# Tuning a nanobody against a Microviridae DNA binding protein

Our target was a DNA binding protein from an unclassified Microviridae virus, possibly just one domain of it: MRTNIFSVYDSKALCYGVPFFMATVGAAVRAFQDVANDVNSVINRHPMDFVLYKIGEFDDEKGIVESLQPFISLGHGGDFVKPVSGVLKMTEGVK

Our starting binder was this nanobody, numbered sequentially along its chain: DVQLQESGGGLVQAGGSLRLSCAASGSISSFSYLGWWRQAPGKEREFVARIIEGKNIKLADSVKGRFTISIDSAENTLALQMNRLKPEDTAVYYCFADRSRSYWGQGTQVTVSS

In silico complex, binder last:
Amino acid sequence: MRTNIFSVYDSKALCYGVPFFMATVGAAVRAFQDVANDVNSVINRHPMDFVLYKIGEFDDEKGIVESLQPFISLGHGGDFVKPVSGVLKMTEGVK
Amino acid sequence: DVQLQESGGGLVQAGGSLRLSCAASGSISSFSYLGWWRQAPGKEREFVARIIEGKNIKLADSVKGRFTISIDSAENTLALQMNRLKPEDTAVYYCFADRSRSYWGQGTQVTVSS
Repeated sequence: MRTNIFSVYDSKALCYGVPFFMATVGAAVRAFQDVANDVNSVINRHPMDFVLYKIGEFDDEKGIVESLQPFISLGHGGDFVKPVSGVLKMTEGVK
Repeated sequence: DVQLQESGGGLVQAGGSLRLSCAASGSISSFSYLGWWRQAPGKEREFVARIIEGKNIKLADSVKGRFTISIDSAENTLALQMNRLKPEDTAVYYCFADRSRSYWGQGTQVTVSS
């Protein structure tokens, strides 16, 4: 079985966050989308600064971490922030 | 184990069009990420276009307005329509698919002459 390795890159700090593991790319994308839409998160406040990457895979039978080349961008926070519809606007936040 | 096979590459004059296809040994729509990357001689592989969860589309700035990425459900393929081709689009084009494990195709050559 393989486990997928992800990190959120901060393009202002020029660093990758602590890596985390998900079973699928879809699970990681959903988690990132939820954070990007959380008004209390730094990603919601600066959505174009943060990029979700898949950076590797872990083979749990061999105990081997395999780095991807290249890293696969799964999108910026801004790609997943829902457009303001009706009352809410991106620049106002939720109060 | 999934195998990806690109087709539709070739030689074309600048301003022309090509349509690339990527077939998978399994269902193409089962992947969370489907995309196209390209590599010109002496350069690193670069992003061209992708679809996440069948609907979240992104294209590289250099190809916006000229290229279209789509899933052809009837043919079970990922497609890249390339219009108004330029010599700088010359590269090997790779299909990439991911859900639980990443897969790369072997690539198809696209050459755009002036």

Every structure and binding outcome you will meet here was predicted by computer, and none was measured.

## 1. R99->V and S102->E

In the modelling, the CDR3 swaps R99->V and S102->E appeared to compromise binding severely. The binder's R99 had rested on target T24 and hydrogen-bonded to V25, backbone to backbone, while its S102 had hydrogen-bonded to target E57. The variant had no reliable pose. A glutamate beside E57 might have been repelled, but we could not separate the two swaps.

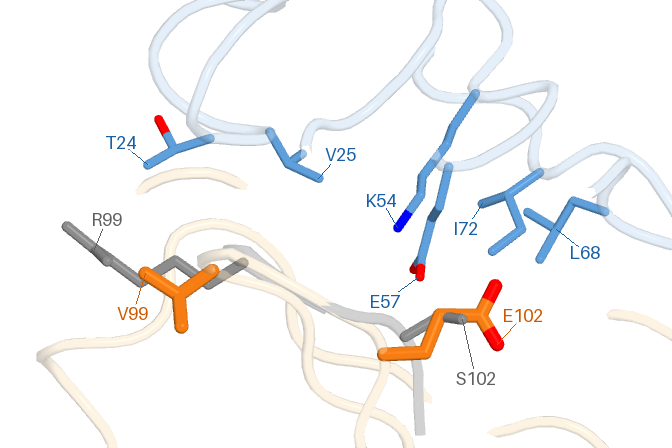
Binder swaps R99->V and S102->E near target T24, V25 and E57, with old side chains in gray, new ones in orange and target residues in blue. Here and below, any dashes link polar atoms that lie close in one sampled model; the text goes by what most predictions agree on, which may be fewer bonds.

## 2. N56->R

Next came N56->R in CDR2, which seemed to hurt predicted binding badly. The binder's asparagine had only grazed target D79 and F80. You might expect arginine to pair with that aspartate, yet no dependable complex emerged, and such faint original contacts did not explain why. The baseline remained our starting design.

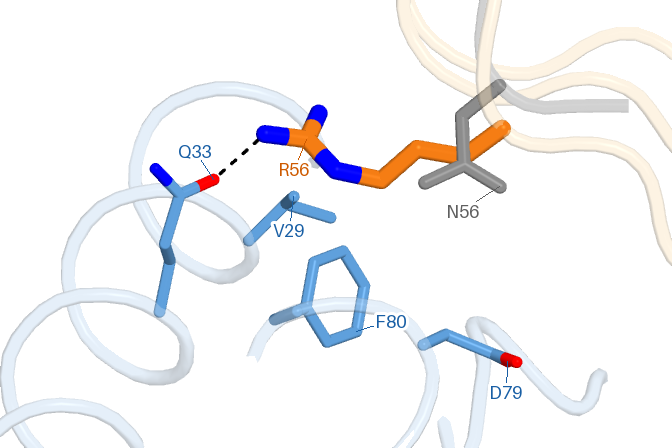
Binder swap N56->R with target V29, Q33, D79 and F80.

## 3. I52->Y

Given I52->Y, also in CDR2, predicted binding dropped steeply. The binder's isoleucine had nestled against target V29 and L74, a hydrophobic pair on a helix and a strand. With tyrosine, the binder could not be placed with confidence. Perhaps a rigid ring with a polar tip was too much for that space.

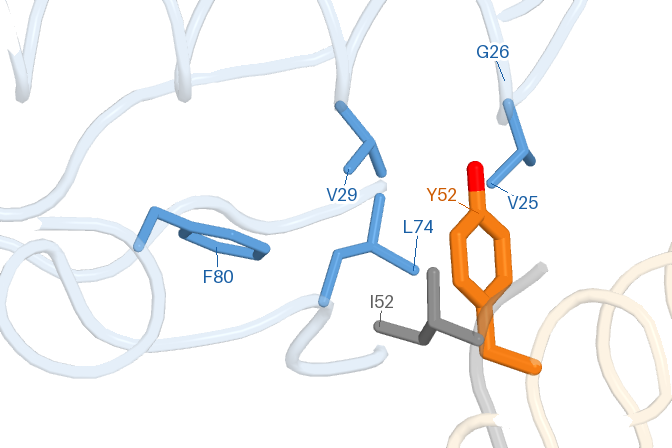
Binder swap I52->Y with target V29, L74 and F80.

## 4. R101->M

The way I read the prediction, R101->M was a large loss for binding. This CDR3 arginine had lain against target R2, positive beside positive, so an uncharged replacement looked reasonable on paper. Yet the pose became uncertain. Removing an apparent repulsion was not enough, and the contacts left the reason open.

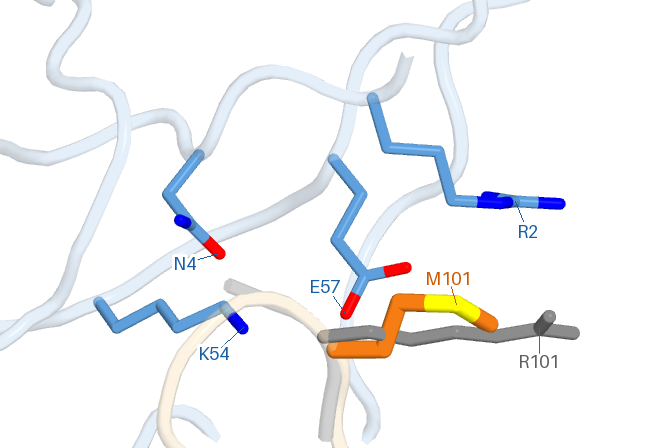
Binder swap R101->M with target R2, N4 and E57.

## 5. S32->Y

Under S32->Y in CDR1, computed binding was impaired. The binder's serine had touched target V25 and hydrogen-bonded to the backbone of G26. Tyrosine spread across V25, G26 and V29 but gave up that bond. Elsewhere, binder R45 reached target P70, and binder R99 left target T24. I suspect the added surface could not repay the lost hydrogen bond.

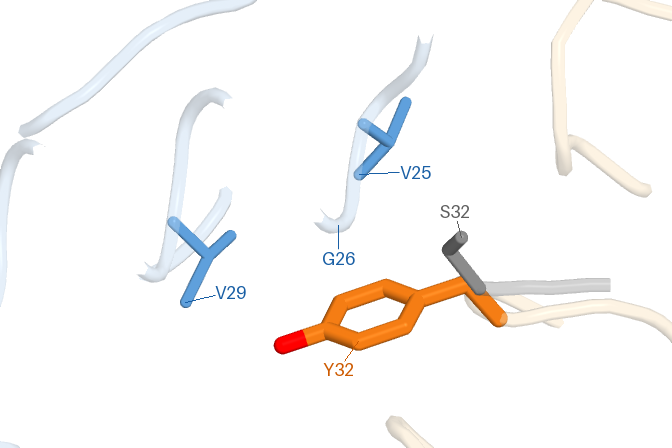
Binder swap S32->Y with target V25, G26 and V29.

## 6. S102->A

With S102->A in place, the binder was predicted to outbind the baseline. Its serine had hydrogen-bonded to target E57 through both backbone and side chain, and alanine kept only the backbone bond. So the hydroxyl was apparently dispensable, though the contacts did not show why removing it helped. We carried A102 forward in the new baseline.

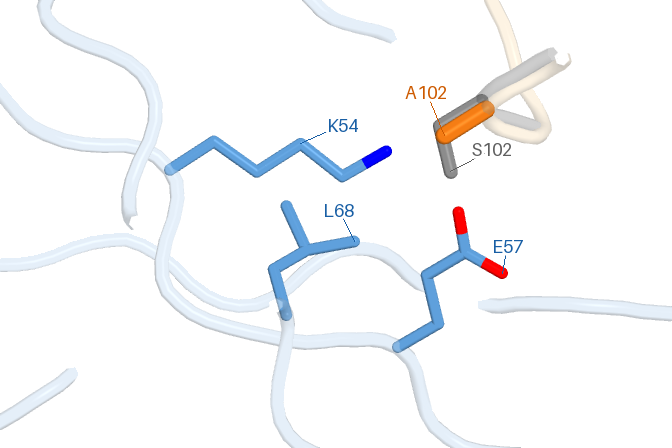
Binder swap S102->A with target K54, E57 and L68.

## 7. A102->F

According to the calculation, A102->F appeared to weaken binding greatly. Like alanine, the phenylalanine bonded to target E57 through its backbone. It also pressed against target E57, E66 and L68, while binder F96 gained contact with L68. Notice that extra contact did not make a better design. Possibly a greasy ring was poorly suited to sitting against glutamates, which prefer water.

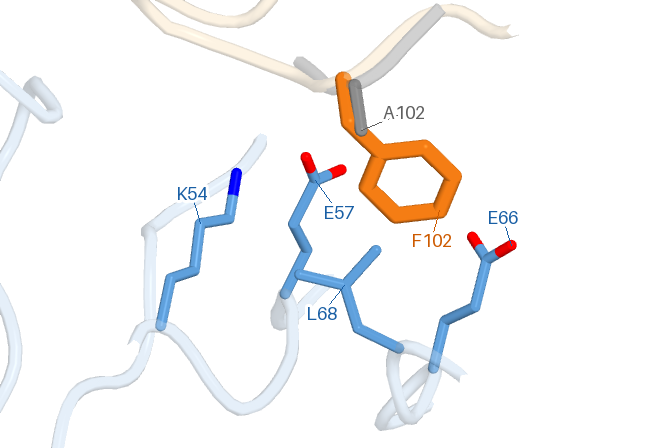
Binder swap A102->F with target E57, E66 and L68.

## 8. S32->D

Then came S32->D, which seemed to help predicted binding. The binder's aspartate preserved serine's contact with target V25 and its hydrogen bond to the G26 backbone, and now leaned on G26 too. Exposed backbone amides near the start of a helix often welcome a carboxylate, which may explain why aspartate suited a spot where tyrosine had not. D32 joined A102 in the baseline.

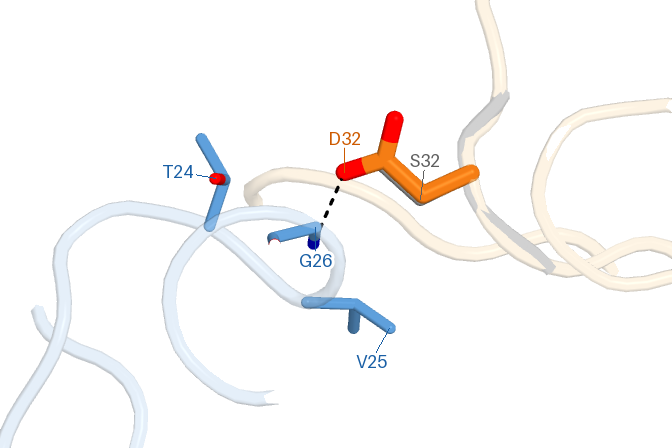
Binder swap S32->D with target T24, V25 and G26.

## 9. D32->Y and D98->S

Given D32->Y together with D98->S, modelled binding fell sharply. The binder's D32 had held the target's G26 backbone, while D98 in CDR3 had touched target V25 and formed a salt bridge with K54. No trustworthy pose remained. Tyrosine at 32 had still allowed a pose earlier, so I suspect the lost salt bridge contributed, but this variant did not isolate it.

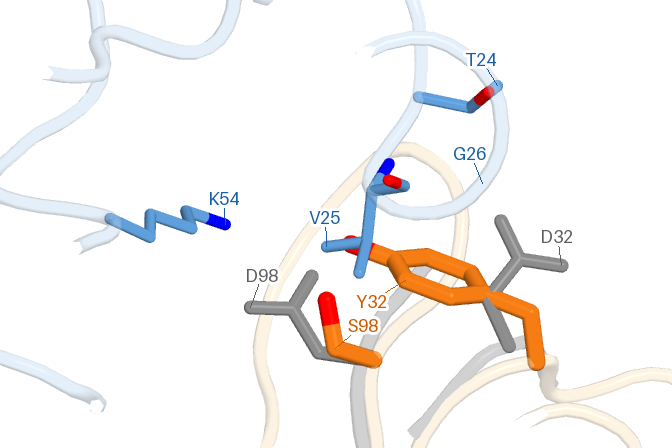
Binder swaps D32->Y and D98->S, laid onto the earlier design's pose, with target V25, G26 and K54.

## 10. K58->R and F96->T

As I saw it, K58->R with F96->T was a predicted loss for binding. The binder's K58, in CDR2, had formed a salt bridge with target D79 at the start, but by now merely brushed H76. Arginine only skimmed H76 and D79. In CDR3, F96 had rested on target I72, whereas threonine found no lasting partner. That lost hydrophobic contact was the likelier cause, although the swaps were never tested apart.

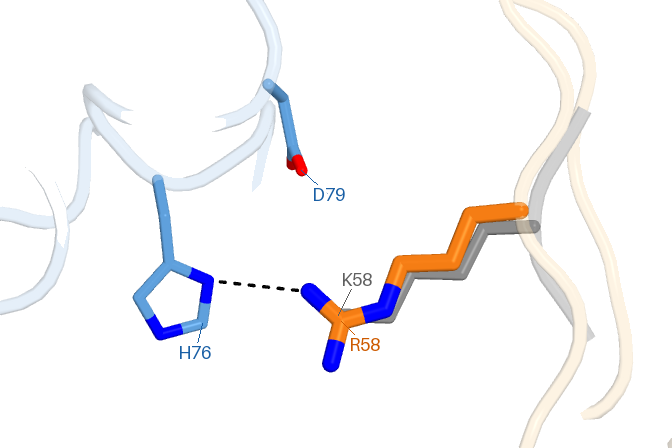
Binder swap K58->R with target H76 and D79.

## 11. Y33->K

Under Y33->K in CDR1, expected binding was heavily impaired. The binder's tyrosine had covered I72 and L74, hydrophobic side chains on a target strand. With lysine, there was no convincing placement of the binder. A flexible, charged chain was presumably a poor substitute for a broad ring on that greasy surface.

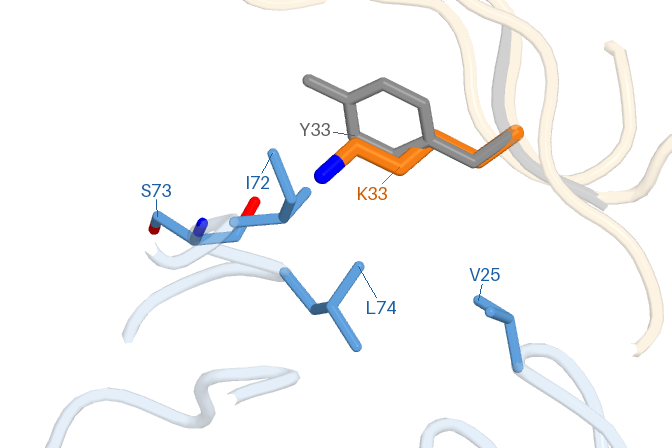
Binder swap Y33->K, laid onto the earlier design's pose, with target V25, I72 and L74.

## 12. I52->L and N56->R

With I52->L and N56->R in place, the binder was predicted to outperform the baseline. Its I52 had by then been touching only target L74, whereas leucine reached V29, L74 and F80. Its N56 had hardly met target F80, whereas arginine lay against that ring and hydrogen-bonded to Q33 and the backbone of D79.

Remember that N56->R alone had fared very poorly in the starting design. Leucine may have made room for it, or the intervening swaps at 32 and 102 may have steadied the pose. Neither new swap could take sole credit, and both entered the baseline.

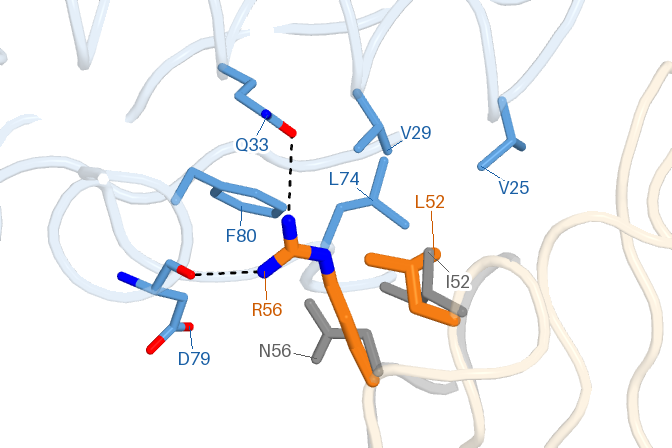
Binder swaps I52->L and N56->R with target V29, Q33, L74, D79 and F80.

## 13. D98->P

In the modelling, D98->P appeared to undermine binding drastically. The binder's aspartate had sat against target V25 and paired with K54, despite the like charge of target E57 nearby. With proline, the pose was no longer credible. Proline removes the charge and constrains the backbone, and either could have disrupted CDR3.

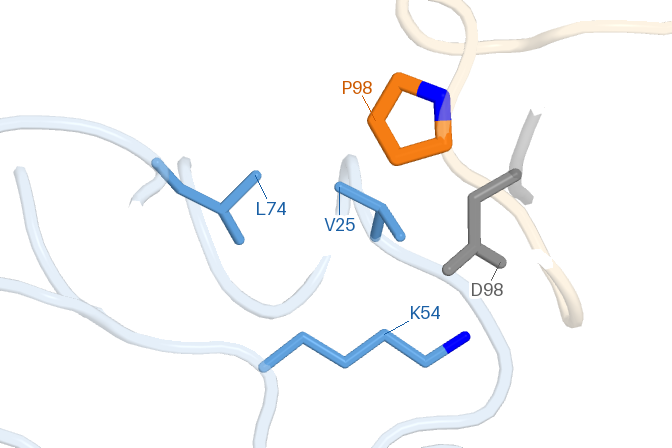
Binder swap D98->P with target V25, K54 and L74.

## 14. Y33->S and A102->Y

The pairing of Y33->S and A102->Y seemed to do great harm to predicted binding. The binder's Y33 had lain over target I72 and L74, and its A102 had made the backbone bond to target E57. The variant settled into no clear pose. Taking the ring from 33 and adding one at 102 each echoed an earlier setback, so either or both could have been responsible.

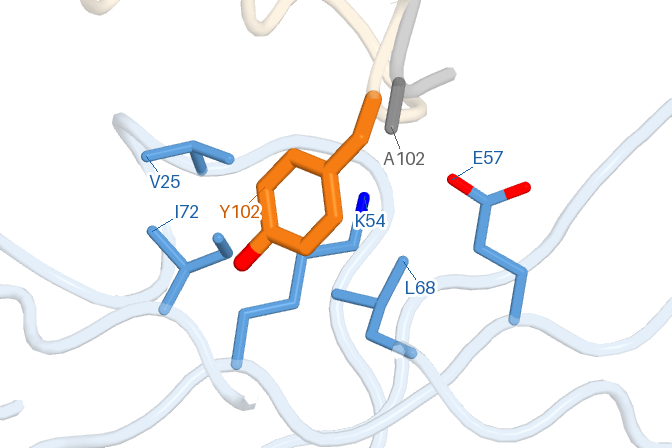
Binder swap A102->Y, laid onto the earlier design's pose, with target K54, E57 and L68.

## 15. R101->K

Given R101->K, computed binding stayed about level. The binder's lysine lay against target R2 just as arginine had, with the same closeness of like charges. Set beside the methionine result, this suggested a preference for a long, positively charged side chain, though R2 alone could not explain that. We kept the baseline and its arginine.

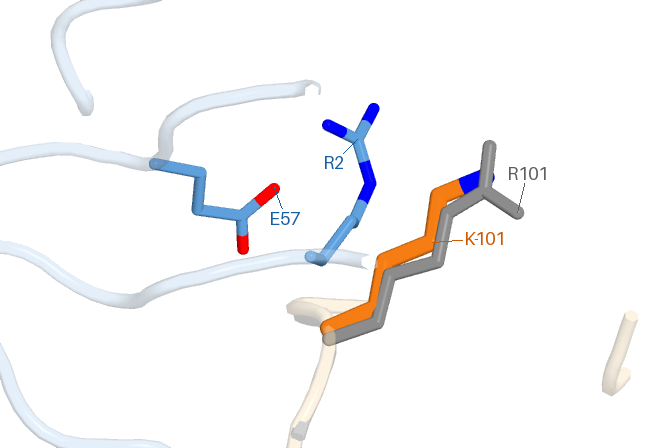
Binder swap R101->K with target R2 and E57.

## 16. S100->T

To my eye, S100->T was a non-event for predicted binding. This CDR3 residue hydrogen-bonded to target N4 through its backbone both before and after, which probably explains why an extra methyl group mattered little. Binder L52 lost contact with target F80, at no evident cost. The baseline kept its serine.

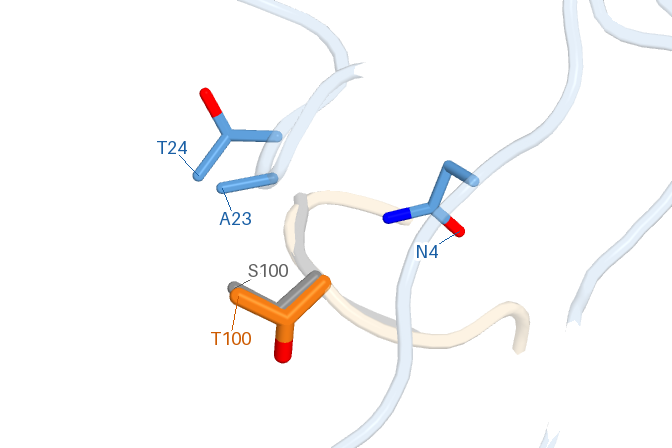
Binder swap S100->T with target N4, A23 and T24.

## 17. F96->Y

Under F96->Y, modelled binding was essentially preserved. Either ring on the binder sat against target I72, and tyrosine's hydroxyl found no new partner. The ring was apparently the useful part, in keeping with the loss when threonine and its companion swap were tried. F96 stayed in the baseline.

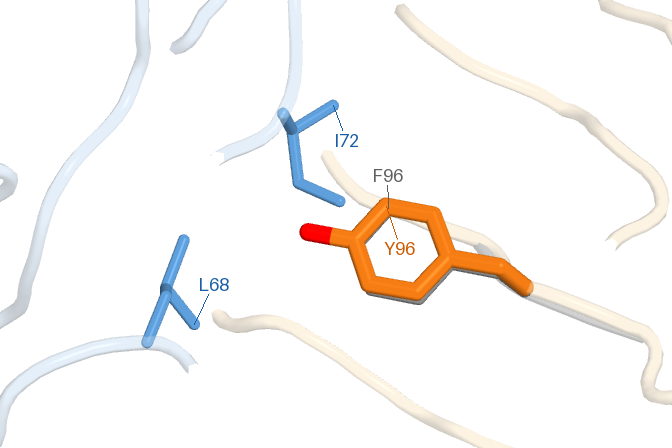
Binder swap F96->Y with target L68 and I72.

## 18. D98->E

With D98->E in place, the binder was predicted to fall far short of the baseline. Glutamate kept aspartate's contact with target V25, its salt bridge to K54 and its proximity to E57. But binder R101 came away from target R2, and binder A102 lost its backbone bond to target E57. I infer that one extra methylene displaced the neighbouring stretch of CDR3, so the same charge was not enough.

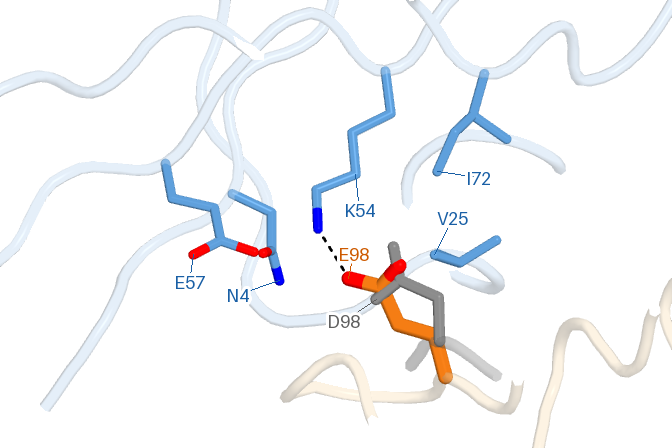
Binder swap D98->E with target V25, K54 and E57.

## What this target wanted

The best design overall came from variant 12 and carried S32->D, I52->L, N56->R and S102->A. It was predicted to bind far better than the start, with a confidently modelled interface.

Here is its sequence: DVQLQESGGGLVQAGGSLRLSCAASGSISSFDYLGWWRQAPGKEREFVARILEGKRIKLADSVKGRFTISIDSAENTLALQMNRLKPEDTAVYYCFADRSRAYWGQGTQVTVSS

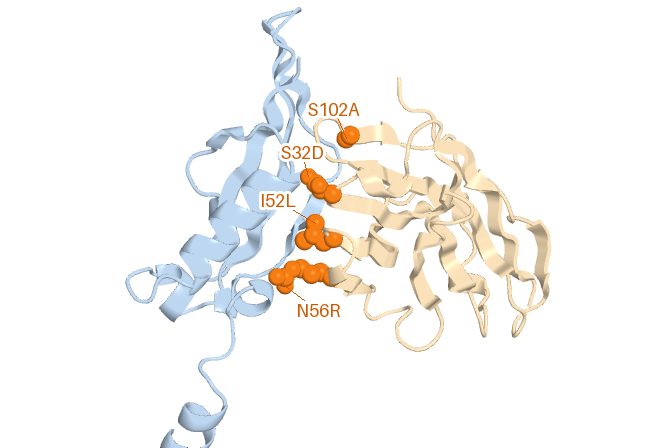
The whole final complex, with the target in pale blue, the binder in pale orange and side chains that differ from the start as orange spheres.

So what did the predictions favor? First, hydrophobic cover for the target's P70, I72 and L74, supplied by binder Y33, framework W37 and either phenylalanine or tyrosine at 96. In CDR2 they favored L52 and R56 as a pair, engaging target V29, Q33, D79 and F80, with binder E53 also against V29. In CDR1 they favored a short hydrogen-bonding side chain at 32, best of all aspartate, facing the target's G26 backbone.

Along CDR3 they favored aspartate specifically at 98, opposite target K54, with backbone hydrogen bonds from binder 99, 100 and 102 to target V25, N4 and E57. Serine or threonine served at 100, arginine or lysine at 101, and the small alanine did best at 102.

On the same computed evidence, I would avoid large rings at binder positions 32, 52 and 102, removing the rings at 33 or 96, neutralizing 101, and replacing D98 even with glutamate.